Designing a minibinder for a glycerophosphoryl diester phosphodiesterase

The starting design is a helical minibinder of 83 residues with no reliable position on its target, a glycerophosphoryl diester phosphodiesterase from Candidatus Kryptonia. All structures here are computed, so every effect on binding is a prediction and not a measurement.

Target sequence: MKSEEVFRSFFKTKSSLVIAHRGYSKIAPENTISAFKLAVRFKADMIELDVRITKDGTPVIIHDSKVDRTTNGTGRVKNFYLWVLRELDAGSWFDHKYIGEKIPTLKEVFDAVGGKIPINIEIKSASIKDKLTEKVLAVIYENEIADNVLISSFDPRVLKNVRKLTDEIPTGFLYHYPIYFNPVRTLLNLGANVLIHNYKFTTPKLVEKLHNAGFKIFVYTVNSPNHILKMLEIGVDGIITDDVKLTRRILNSFNQT

Starting binder: MSRYERLVRRLERRLSPRQRRELRRVLRRARRMRDDFAQMIYNYLLLMDDSEAEFQNFIKALEKLIEYEKKHGGGRRGRREWH

Each step swaps one or more binder residues and is compared with the baseline, the best design so far.

What happens when Leu47Gln in the binder's third helix is paired with Glu81Ala in its fifth?

Prediction: The pair is tolerated, and the baseline stays. Gln47, polar where leucine was hydrophobic, finds no lasting partner, while Ala81 only grazes target Arg22. Neither appears to offer an anchor.

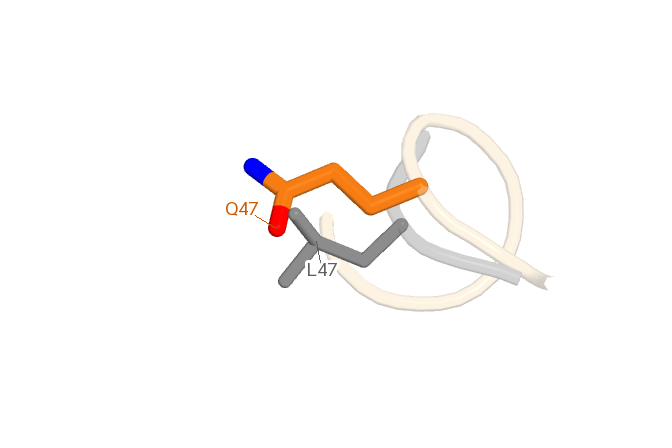
Leu47Gln is shown with the old side chain in gray and the new in orange, with no target residue, otherwise blue, near enough to draw. Here and below, any dashes link polar atoms that lie close in one sampled model; the discussion ignores those that don't recur across predictions.

How does the design respond to Arg77Gln, in the fifth helix?

Prediction: This swap is damaging and is dropped. It removes a positive charge but keeps a long polar side chain. Neither version docks reliably, so contacts cannot explain the loss.

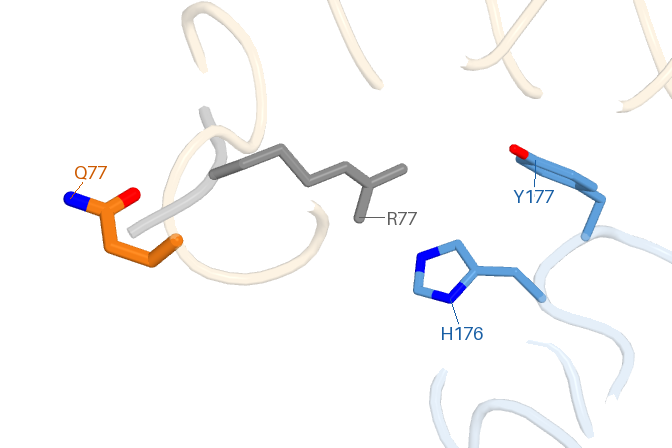
Arg77Gln is shown with target His176 and Tyr177.

What about Leu46Tyr and Leu47Ala, neighbors in the third helix?

Prediction: Together they are damaging. One leucine becomes a bulky aromatic and the other shrinks to a methyl group. The binder remains unplaced, and neither swap can be singled out.

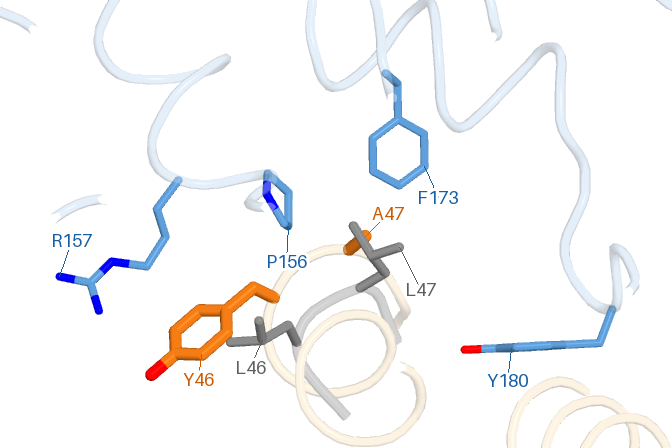
Leu46Tyr and Leu47Ala are shown with target Pro156, Arg157, Phe173 and Tyr180.

What does Tyr42Phe do in the same helix?

Prediction: It is tolerated, without displacing the baseline. The ring stays and only the hydroxyl goes, which seems to matter little in a design that has no settled position.

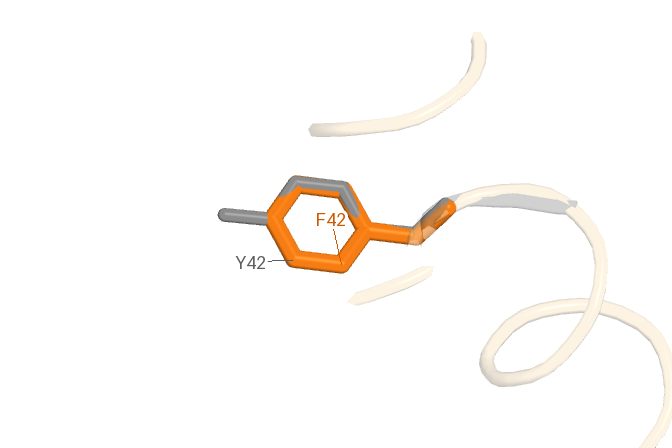
Tyr42Phe is shown with no target residue in drawing range.

And if the swap at that position is Tyr42Ile?

Prediction: Isoleucine is damaging. There are still no dependable contacts to read, but the contrast with phenylalanine suggests that a flat ring suits this position better than a branched aliphatic side chain.

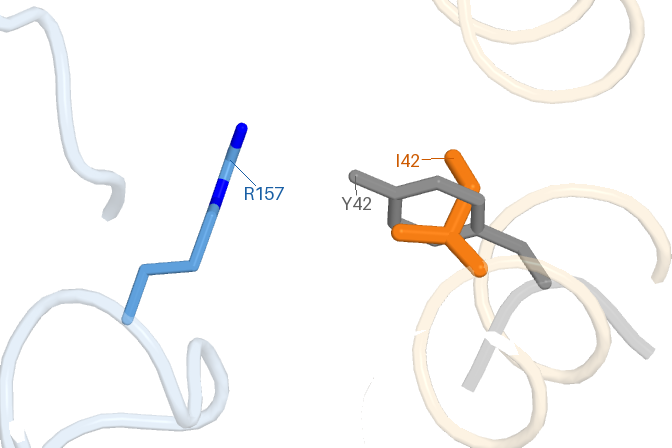
Tyr42Ile is shown with target Arg157.

What follows from Tyr44Arg in the third helix with Ala61Val in the fourth?

Prediction: The combination proves damaging. It trades a ring for a flexible positive charge and enlarges a small helix-friendly residue. With no trustworthy placement before or after, the cause stays open.

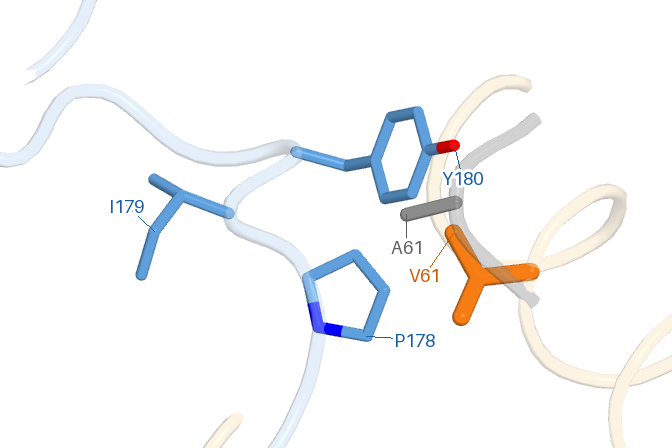
Ala61Val is shown with target Pro178, Ile179 and Tyr180.

How do Leu47Tyr and Ala61Ile fare together?

Prediction: They are damaging, so the starting design remains the baseline. Both add bulk, in the third and fourth helices respectively, and the binder still does not settle on the target.

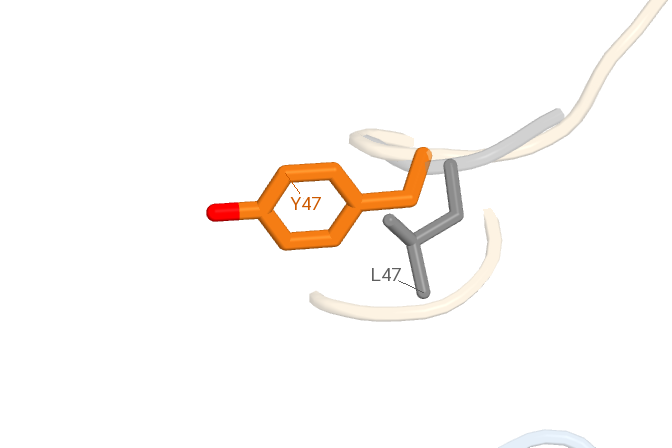
Leu47Tyr is shown with no target residue close enough to include.

What is the effect of Leu65Lys, in the fourth helix?

Prediction: The effect is damaging. A charged side chain replaces a hydrophobic one, perhaps spoiling a surface useful for folding or binding, although neither model is dependable enough to show this.

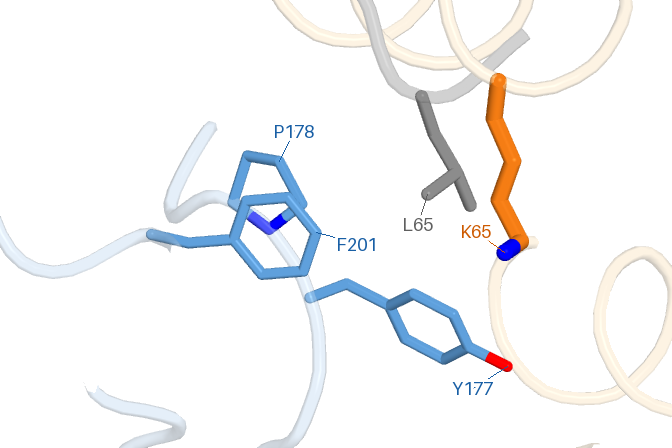
Leu65Lys is shown with target Tyr177, Pro178 and Phe201.

What comes of Ala61Tyr in the fourth helix with Arg80Tyr in the fifth?

Prediction: The two tyrosines are damaging, and the docking stays uncertain. Every design with a larger residue at 61 has now lost ground, hinting at limited room, but each also carried another swap.

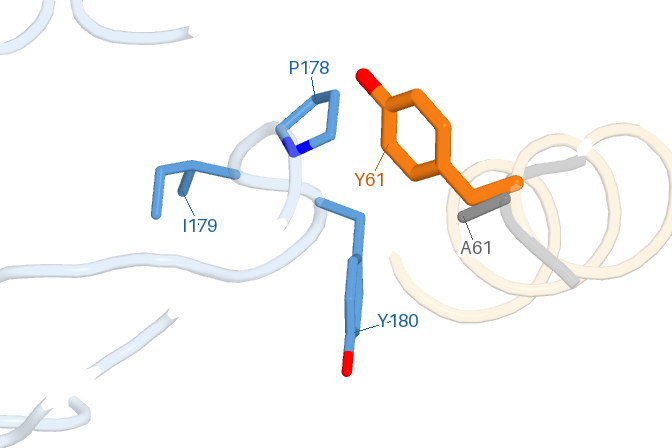
Ala61Tyr is shown with target Pro178, Ile179 and Tyr180.

What happens with Gln39Asn and Leu46Ala, both in the third helix?

Prediction: This pair is strongly advantageous and becomes the baseline. The previously unplaced binder now adopts a defined position. Asn39 hydrogen-bonds to target Tyr177 and rests against it, while Ala46 packs against target Pro156.

Both swaps shorten a side chain. Asparagine keeps glutamine's amide but holds it closer to the backbone, and alanine offers a small nonpolar surface to the proline ring. They may let the helix approach the target more closely, though their separate contributions are unknown.

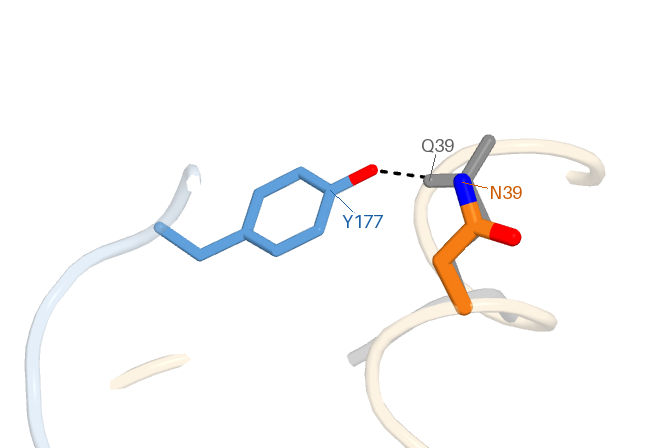
Gln39Asn is shown with target Tyr177.

On this baseline, what does Gly78Ser do in the fifth helix?

Prediction: It is advantageous and is carried forward. Neither glycine nor serine holds a steady target contact here. Elsewhere, binder Asn43 loses its packing against target Tyr175, and binder Arg80 comes near the similarly charged target Arg69. These shifts do not explain a gain. One possibility is that serine steadies a flexible, glycine-rich stretch.

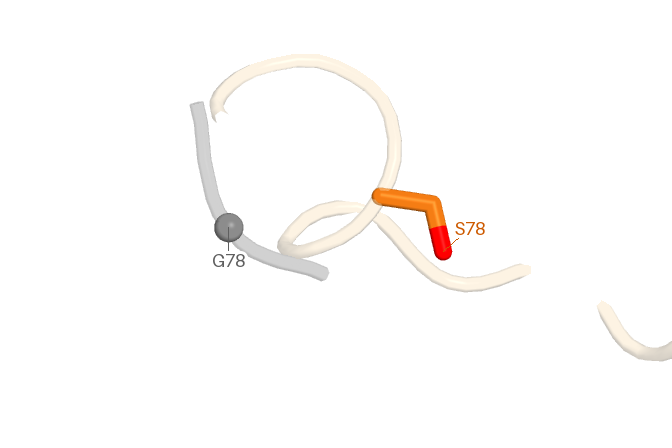
Gly78Ser is shown with no target residue near enough to appear.

How does the design take Arg29Ala in the second helix with Tyr68Glu in the fourth?

Prediction: The result is severely damaging, and the binder loses its defined position. Arg29 had no steady target contact, whereas Tyr68 lay against target Lys200 and Phe201. Glutamate might seem a match for the lysine, but it cannot supply a broad ring for packing. That is the likelier cause, though an effect of Arg29Ala on the fold cannot be excluded.

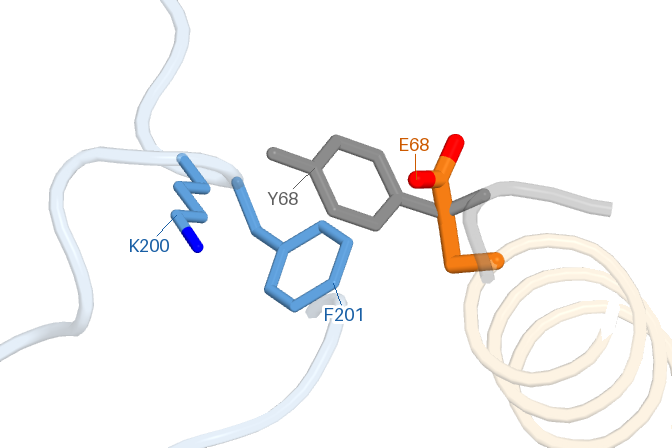
Tyr68Glu is shown with target Lys200 and Phe201.

What does Arg79Leu bring to the fifth helix?

Prediction: It is tolerated but not kept. Arg79 had no regular partner, while Leu79 packs against target Phe201 and forms a backbone hydrogen bond with target His176. Binder Trp82 also gains a backbone hydrogen bond with target His63. Leucine is a natural fit for an aromatic neighbor, yet extra contacts need not make a better design.

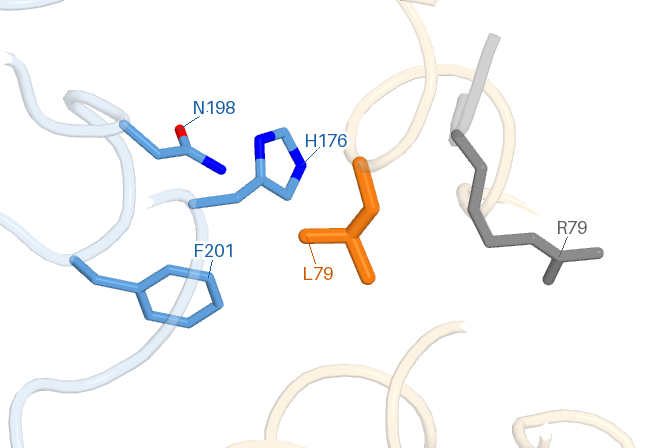
Arg79Leu is shown with target His176, Asn198 and Phe201.

What about Asn43Thr in the third helix with Arg80Ala in the fifth?

Prediction: These swaps are tolerated, leaving the baseline unchanged. Asn43 only brushed target Phe154, Pro156, Phe173, Tyr175 and Tyr180, whereas Thr43 packs against Tyr175. Ala80 removes the positive charge near target Arg69 and just reaches target His63. Both changes look chemically helpful, but together they bring no clear gain.

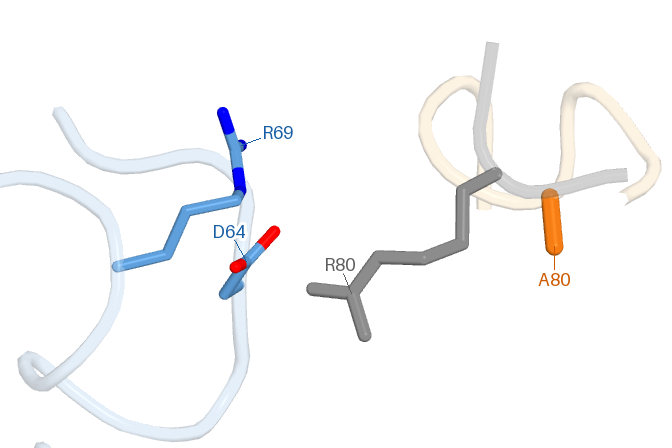
Arg80Ala is shown with target Asp64 and Arg69.

How does Met40Trp play out in the third helix?

Prediction: It is heavily damaging. Met40 packed against target Tyr177 and Tyr180 and made a backbone hydrogen bond with Tyr180. With tryptophan, the binder no longer docks reliably. Flexible methionine can mold itself to aromatic neighbors, and a rigid double ring is probably too large for the space.

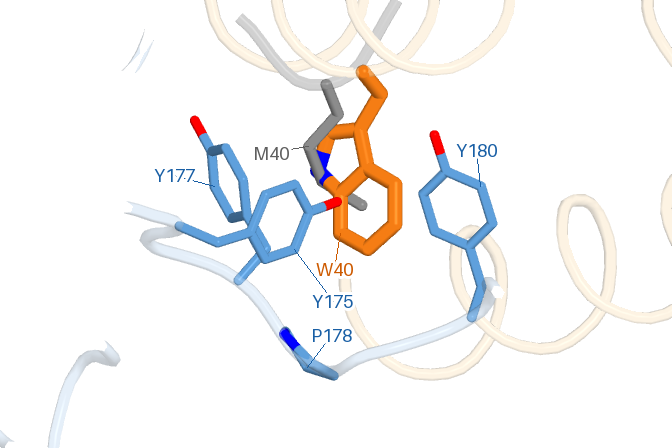
Met40Trp is shown with target Tyr175, Tyr177, Pro178 and Tyr180.

What results from Tyr42Ile in the third helix with Leu65Phe in the fourth?

Prediction: The pairing is damaging and is set aside. Tyr42 hydrogen-bonded to target Asp155 and packed against it, and Ile42 keeps neither contact. Phe65 meets the same target residues as Leu65 did: Tyr177, Pro178 and Phe201. Position 42 is the likelier source of the loss, since Tyr42Ile alone was also damaging in the starting design.

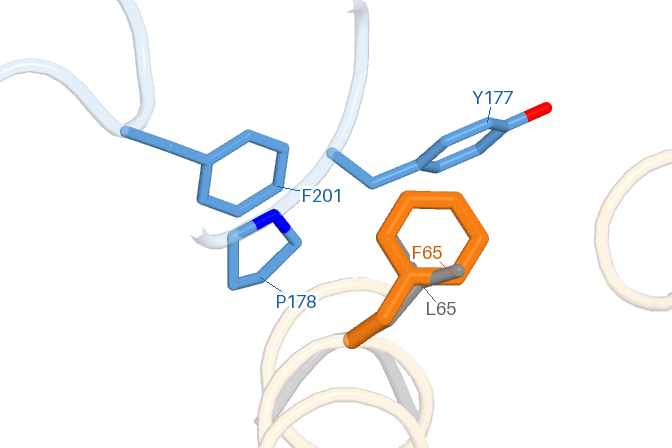
Leu65Phe is shown with target Tyr177, Pro178 and Phe201.

The best design overall carries Gln39Asn, Leu46Ala and Gly78Ser. It is predicted to be far better than the start, with a confidently modeled interface.

Final binder: MSRYERLVRRLERRLSPRQRRELRRVLRRARRMRDDFANMIYNYLALMDDSEAEFQNFIKALEKLIEYEKKHGGGRRSRREWH

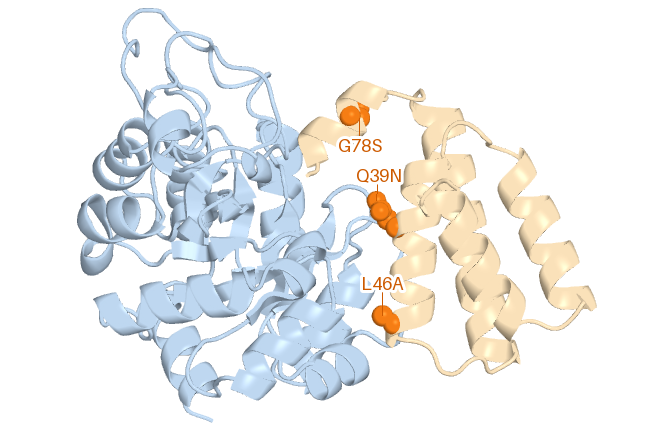
The final complex shows the target in pale blue, the binder in pale orange and the side chains that differ from the start as orange spheres.

What, then, does this target want? The predictions favor close packing by the binder's third and fourth helices around the target loop bearing Tyr177, Pro178, Tyr180 and Phe181. Short polar side chains at binder 36 and 39, aspartate and asparagine, hydrogen-bond to Tyr177. Binder Met40, Tyr44, Met48, Asn57, Phe58 and Ala61 gather around Tyr180, with a flexible hydrophobic residue favored at 40 and, tentatively, a small one at 61.

To one side, the models favor an aromatic at binder 42 against target Asp155 and a small residue at 46 against target Pro156, while binder Leu47 meets a largely hydrophobic patch of Pro156, Phe173, Phe181 and Thr186. To the other, they favor a hydrophobic residue at binder 65 and a ring at 68, both reaching target Phe201. In the binder's tail, serine is preferred to glycine at 78, Trp82 rests on target His176, and His83 hydrogen-bonds to target His63 and Glu122.

The predictions argue against tryptophan at binder 40, isoleucine at 42, lysine at 65 and glutamine at 77. Less certainly, because those swaps came in pairs, they discourage extra bulk at 61 and the loss of the ring at 44 or 68.